The starting design was a 116-residue nanobody, modelled against a bacterial HTH arsR-type domain-containing protein. Nothing here was measured experimentally: the structures and binding outcomes are all predictions.

Target: MHAAQSRTDEQLRALADPTRRAIVAMVAQGEHPAGRIAESFAMTRPAVSRHLRVLRLAGLIAMREDGTQKLYTADLDTLRALSTWFAGFWDTGLPRLKDLAETEAKST

Starting design: EVQLVESGGGLVQAGGSLGLSCSASGLTSRVLFTGWYRQAPGKQREFVARIHSGGSTDYADTVKGRFTISRDNAKNTVYLQMNSLKPEDTAVYYCSSLVTTASQYWGQGTLVTVSS

Predicted structure:
């Protein structure tokens, strides 16, 4: 079983939902409790908690407890890794073309 | 096209007050929050205050008790009331909104200068 491939699949499935993408964007800009997220999206607490669980299991957000509140933040290292994974689709060709162009310019 | 336009910047003496406003036009998605950020010369942009669509607010520790963010939904305008201003508050102040499509929009900025 390819654990890295399974994790990427889970992340992509989690981000296919537009509400979850916006939740990630919101918590990328600081810690937020579930109640504030629910209020901002006009959703019930159980509905928000379901989205947060999907995002946590995919590793896209982290949670810490502060008294009776659970506080959520984006996992920026995981998001950067996913960004690098996307970049792999074109970076294998683009740096090579750039290198060839720079080599050709120096030879003239 | 989404536009955020800040206004109200200017020169004010230390200890004085100034009100900024941020008018939004062209928004087609729900706003999750609107915030104020500032950038002093030679420094990184820093968070100042934000107001969430449900009305709750957050403030940077450096401005708590002096600054108040509020919203007029009828005018699509967010305000930042700045009291007890210090020279350290001198910066370009930017308004920014995050919407439900995960897009973030920025205004052009308004300069606030606090003289001693």

Numbering runs sequentially along each chain, without an antibody scheme. The nanobody lay across two target helices and the loop between them. In CDR3, L98 and A102 rested on the helix bearing target R21, A22, A25 and M26. CDR2 met the other helix at target R36, E39 and S40, with binder D58 forming a salt bridge to R36. In CDR1, L32 lay against target S40 and F41, and F33 against target M26 and Q29. That glutamine, in the connecting loop, was hydrogen-bonded to binder Y37, R50 and Q104.

Each variant was built on the best design so far, called the parent. For R30→F, the prediction was roughly unchanged binding. This CDR1 arginine had only brushed target F41 and A42, and the phenylalanine only brushed target S40. Neither apparently contributed much in this pose, and the starting design remained the parent.

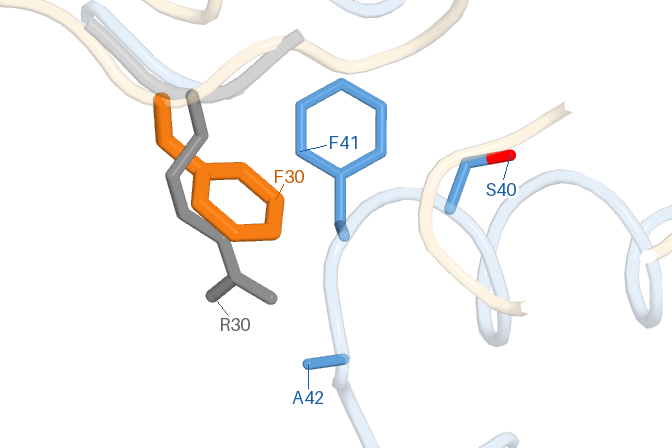
R30→F beside target S40, F41 and A42, with the old side chain gray, the new one orange and target residues blue. Here and below, any dashes link polar atoms that lie close in one sampled model; some don't hold up in repeat predictions, and the text doesn't count them.

The binder carrying S56→R + A102→T underperformed the parent in predicted binding. S56 had hydrogen-bonded to target R36 and E39, while A102 had sat against target R21 and A22. The variant could not be placed reliably, so its contacts were unknown. An arginine beside R36 may have been repelled, or the branched threonine may have crowded the helix.

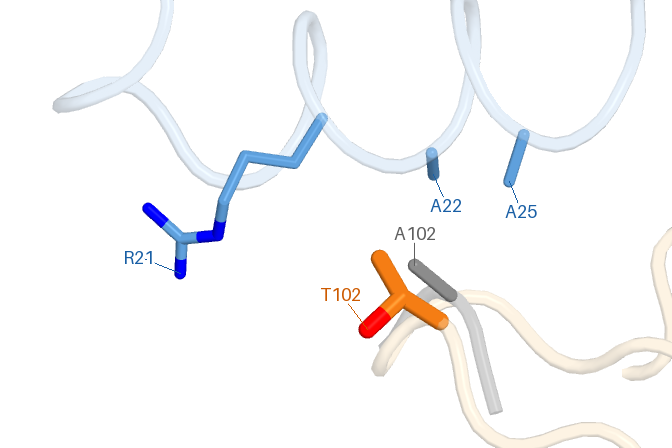
A102→T laid onto the parent's pose, near target R21, A22 and A25.

With L32→H + G54→K, modelled binding weakened. Binder L32 had offered a nonpolar surface to target S40 and F41, and G54 in CDR2 had grazed target E39. No dependable pose emerged. A polar histidine plausibly suited F41 less well, and any attraction between lysine and E39 was not enough to rescue the pair.

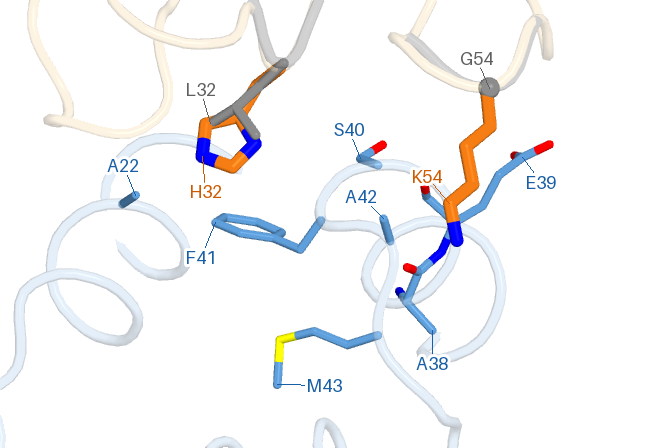
L32→H + G54→K laid onto the parent's pose, with target residues including E39, S40 and F41.

The H52→N + Q104→R variant was predicted to be a worse binder than the parent. H52 had leaned on target R36, and Q104 had hydrogen-bonded to target Q29. Asparagine offers less packing surface than a ring, and an arginine side chain, unlike an amide, cannot accept hydrogen bonds. Without a trustworthy pose, either explanation remained conjecture.

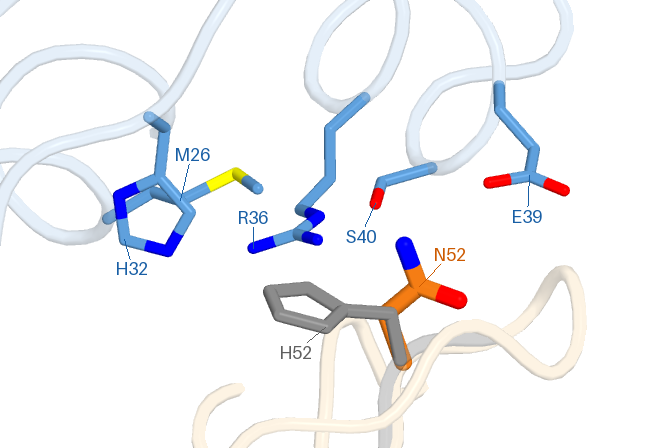
H52→N superimposed on the parent's pose, near target M26, H32 and R36.

Relative to the parent, R50→S + L98→V was expected to bind worse. R50 in CDR2 had reached the backbone of target Q29, and L98 had covered target A25 and M26. Both replacements shortened a side chain, so lost reach was a possible cause, but the model settled on no clear arrangement that could separate their effects.

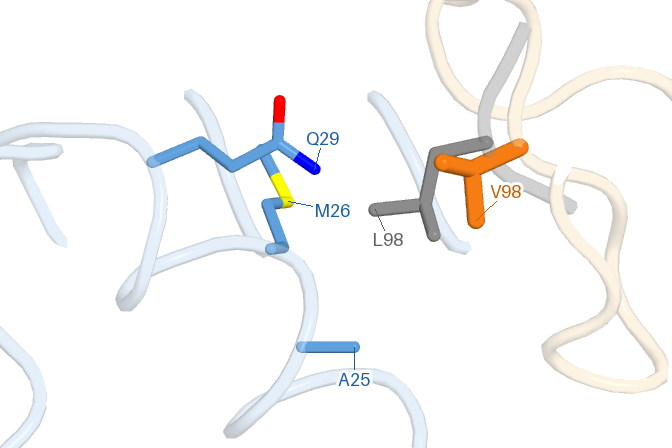
L98→V laid onto the parent's pose, beside target A25, M26 and Q29.

In variant G54→R + A102→G, computed affinity decreased, and the binder's placement was uncertain. Glycine at 102 removed the methyl group that had touched target R21 and A22, and may have loosened CDR3. Arginine at 54 added bulk near target E39, where there had been no side chain at all.

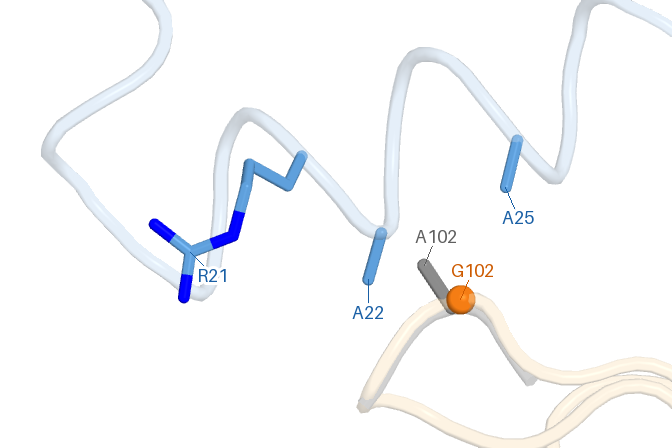
A102→G laid onto the parent's pose, near target R21, A22 and A25.

For G54→R + A102→L, predicted binding was down. Leucine offered target R21 and A22 more nonpolar surface than alanine had, yet no reliable complex formed in the model. Both shrinking and enlarging residue 102 had now lost alongside G54→R, so the shared arginine could have explained both results. The starting design was still the parent.

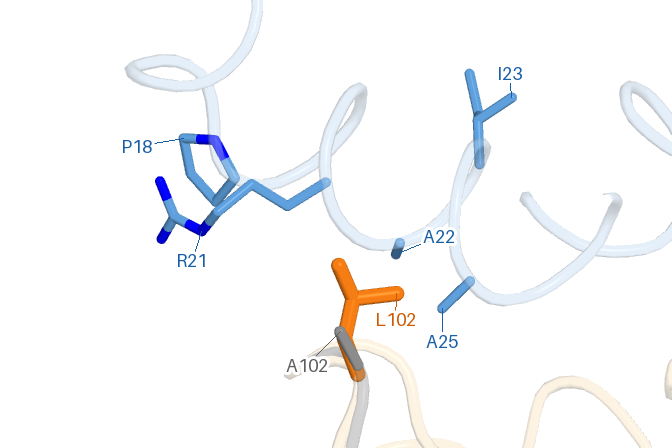
A102→L superimposed on the parent's pose, with target residues including P18, R21 and A22.

The binder carrying S53→Y + L98→V outperformed the parent in modelled binding. S53 in CDR2 had hydrogen-bonded to the backbone of target S40, whereas tyrosine packed against that residue. V98 kept the contacts with target A25 and M26 and added Q29. Elsewhere, the binder's L32 backbone gained a hydrogen bond to target S40, binder F33 met target H32, and framework Y37 packed against Q29, while binder R50 lost its bond to the Q29 backbone.

A broad ring on one side and a shorter side chain on the other may have let the nanobody settle more closely. Neither was tested alone, although valine at 98 was evidently acceptable in this company. Both were carried forward in the new parent.

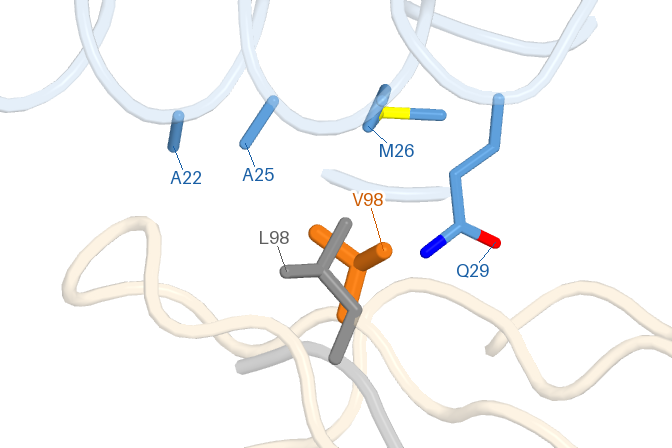
L98→V beside target A22, A25, M26 and Q29.

With G54→N + Q104→S, predicted binding weakened sharply. Q104 had both hydrogen-bonded to and packed against target Q29, and G54 had lightly touched target E39. There was no credible new pose to inspect. Serine may have been too short to reach Q29, but this was also another loss involving G54, suggesting that CDR2 needed glycine's small size or backbone freedom.

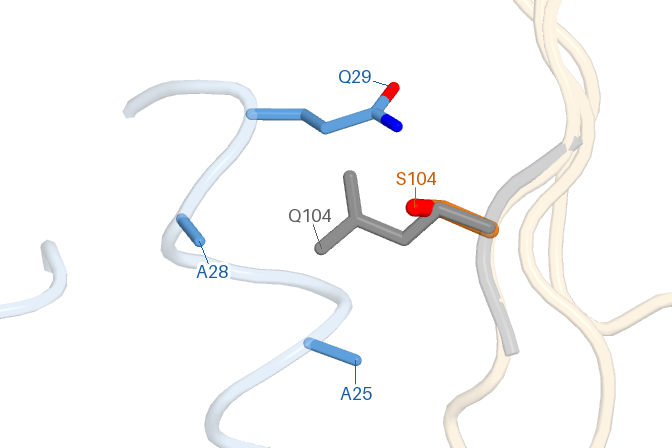
Q104→S laid onto the parent's pose, near target A25, A28 and Q29.

The F33→W variant was a far worse binder than the parent in the prediction. Binder F33 had nestled among target M26, Q29 and H32, and with tryptophan the binder could no longer be placed with confidence. This lone replacement kept the aromatic character, so the likely difficulty was fitting a larger ring system into a snug site.

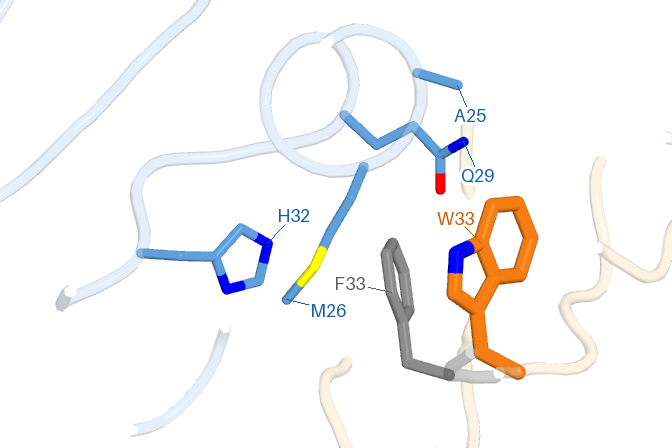
F33→W among target A25, M26, Q29 and H32.

Relative to the parent, F33→A + Y53→H was expected to bind far worse. Alanine removed the ring that had lain against target M26, Q29 and H32, while histidine put a smaller, more polar ring where tyrosine had met target S40. No firm pose resulted. A gap in the middle of the interface was a reasonable explanation, though histidine may have contributed.

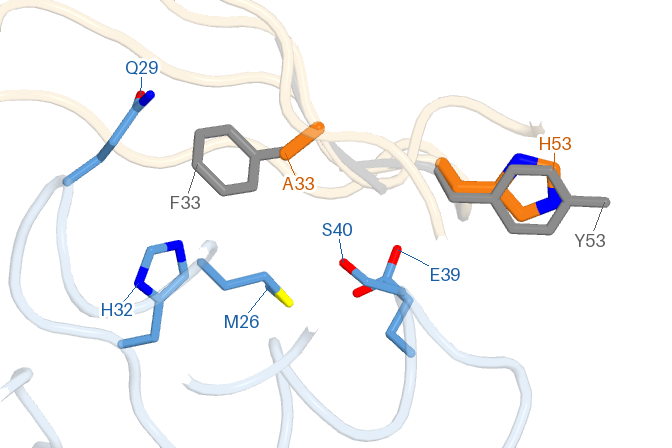
F33→A + Y53→H laid onto the parent's pose, near target M26, Q29, H32, E39 and S40.

In variant F33→S + G55→N, computed affinity decreased. Serine retained only a glancing contact with target M26, giving up phenylalanine's packing. In CDR2, the G55 backbone had hydrogen-bonded to target E39, but asparagine scarcely reached that glutamate. Each replacement thus cost an interaction, and the parent was kept.

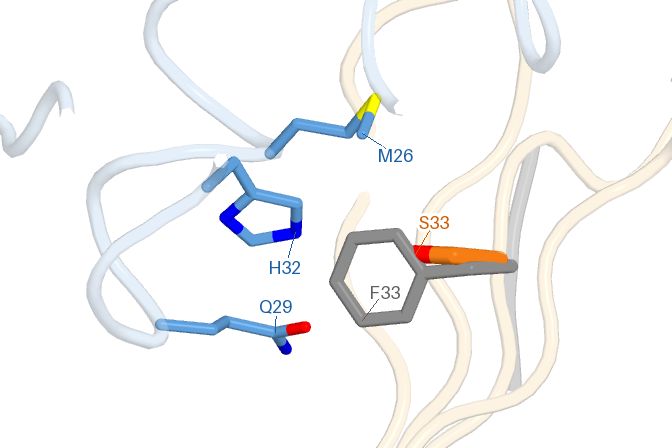
F33→S beside target M26, Q29 and H32.

For H52→Y, predicted binding was up by a large margin. Histidine had rested on target R36 and hydrogen-bonded to target S40. Tyrosine gave up that bond but kept R36, extended its packing to target M26 and H32, and hydrogen-bonded to H32. Its longer, hydroxyl-tipped side chain apparently suited a partly nonpolar, partly polar site between the helices. The gain belonged to this single replacement, and the variant became the parent.

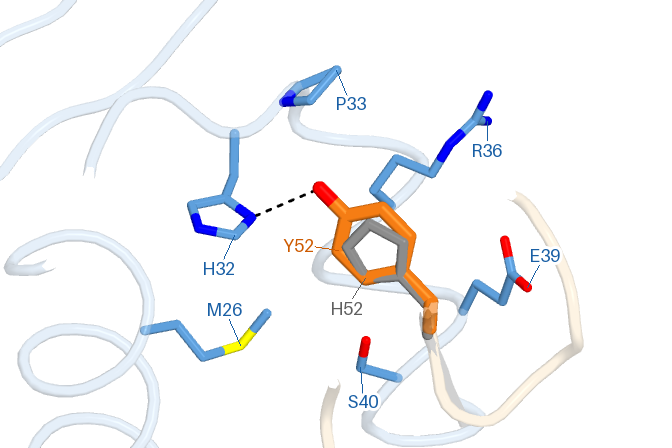
H52→Y among target residues including M26, H32, R36 and S40.

The binder carrying T100→N + Q104→A outperformed that parent in modelled binding. Residue 100 in CDR3 only skimmed target P18 and A22, before and after. Alanine at 104 gave up the hydrogen bond and most of the contact with target Q29, while binder R50 regained its bond to the Q29 backbone. The contacts at the replaced positions did not explain the gain, though less crowding around Q29 was one possibility. Both replacements were carried forward.

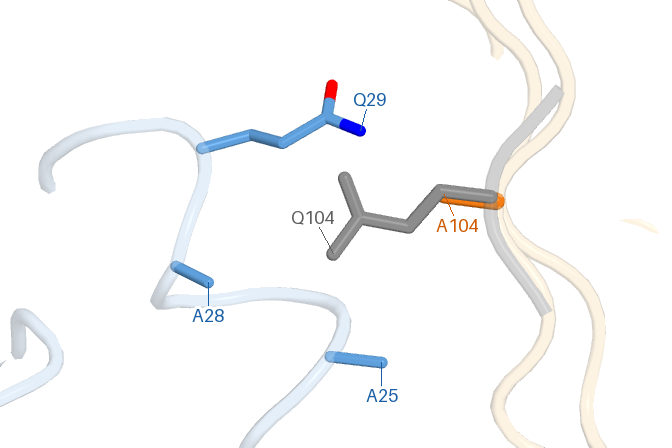
Q104→A near target A25, A28 and Q29.

With R30→M + G55→F, predicted binding weakened greatly. In this parent, R30 hydrogen-bonded to the backbone of target S40 and F41, which a methionine side chain could not be expected to do. Phenylalanine also added a bulky ring where the G55 backbone had bonded to target E39. Either could have accounted for the lack of a convincing pose.

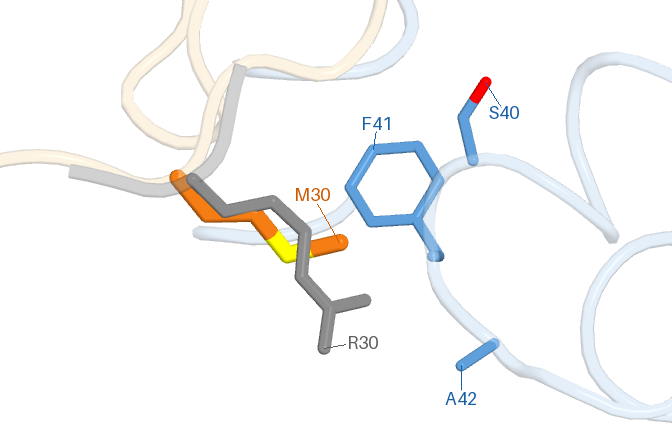
R30→M laid onto the parent's pose, beside target S40, F41 and A42.

The G55→D + S96→D variant was predicted to be a much worse binder than the parent. G55 had bonded to target E39, and S96 in CDR3 to target Q29. The new contacts could not be established. One aspartate probably faced repulsion from E39, and the other may have buried a charge where a small neutral hydroxyl had fitted.

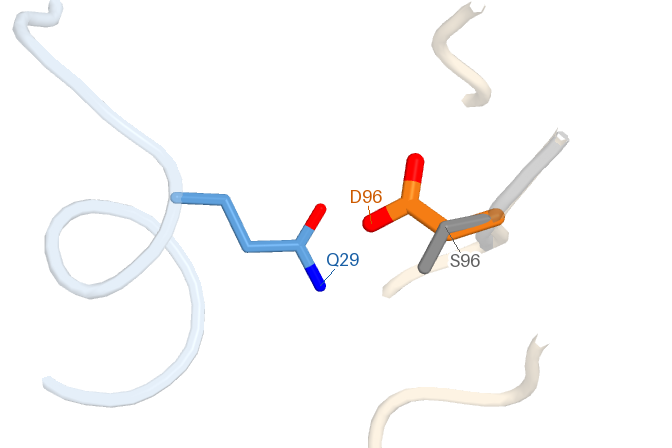
S96→D superimposed on the parent's pose, beside target Q29.

Relative to the parent, Y53→S + G54→Y was expected to bind far worse. Y53 had lain against target S40, and the G54 backbone had by now formed a hydrogen bond to target E39. The variant adopted a different pose in which neither new residue kept a steady contact. Moving the tyrosine one place along both removed its packing and displaced a glycine, and the two effects could not be separated.

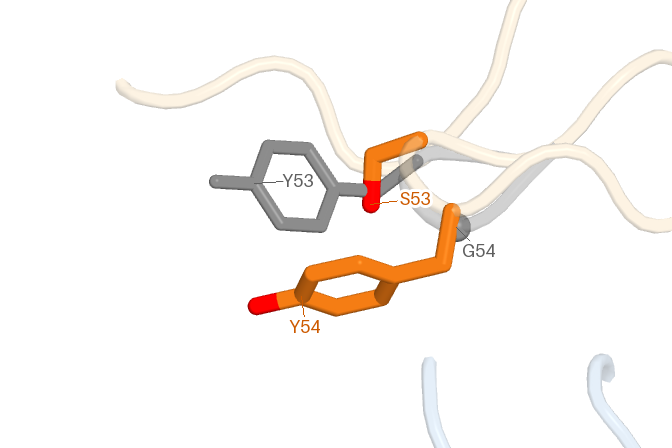
Y53→S + G54→Y, with the parent laid onto the new pose and no target residue close enough to be drawn.

The best design overall carried H52→Y + S53→Y + L98→V + T100→N + Q104→A. It was predicted to bind far better than the starting design, with a confidently modelled interface.

Final design: EVQLVESGGGLVQAGGSLGLSCSASGLTSRVLFTGWYRQAPGKQREFVARIYYGGSTDYADTVKGRFTISRDNAKNTVYLQMNSLKPEDTAVYYCSSVVNTASAYWGQGTLVTVSS

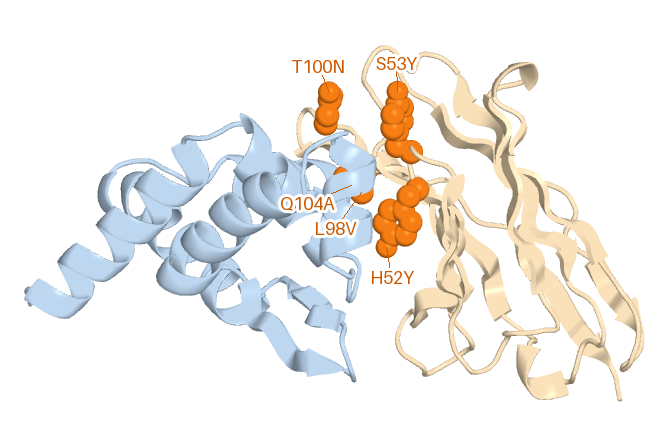
The whole final complex, with the target pale blue, the binder pale orange and the side chains that differ from the start as orange spheres.

Against this target, the predictions favored aromatic side chains of the proper size around target M26 and H32: phenylalanine at binder position 33 and tyrosine at 52, the best-isolated preferences in the series. Around them, binder L32 and Y53 covered target S40, while the compact, nonpolar V98 and A102 lay along the helix from target R21 to M26. Polar contacts completed the interface, with binder Y37, R50 and S96 bonding to target Q29, binder D58 pairing with target R36, and binder R30 reaching the backbone of target S40 and F41. Position 104 did not need its glutamine, since alanine was favored there when paired with N100.

The predictions also favored keeping glycine at binder positions 54 and 55, whose backbones joined S56 in bonding to target E39. Every variant that replaced either glycine fared worse, although each carried a second replacement too. The changes to avoid, as modelled, were enlarging or shrinking F33, adding side chains to that glycine pair and, more tentatively, placing a like charge beside target R36 or E39.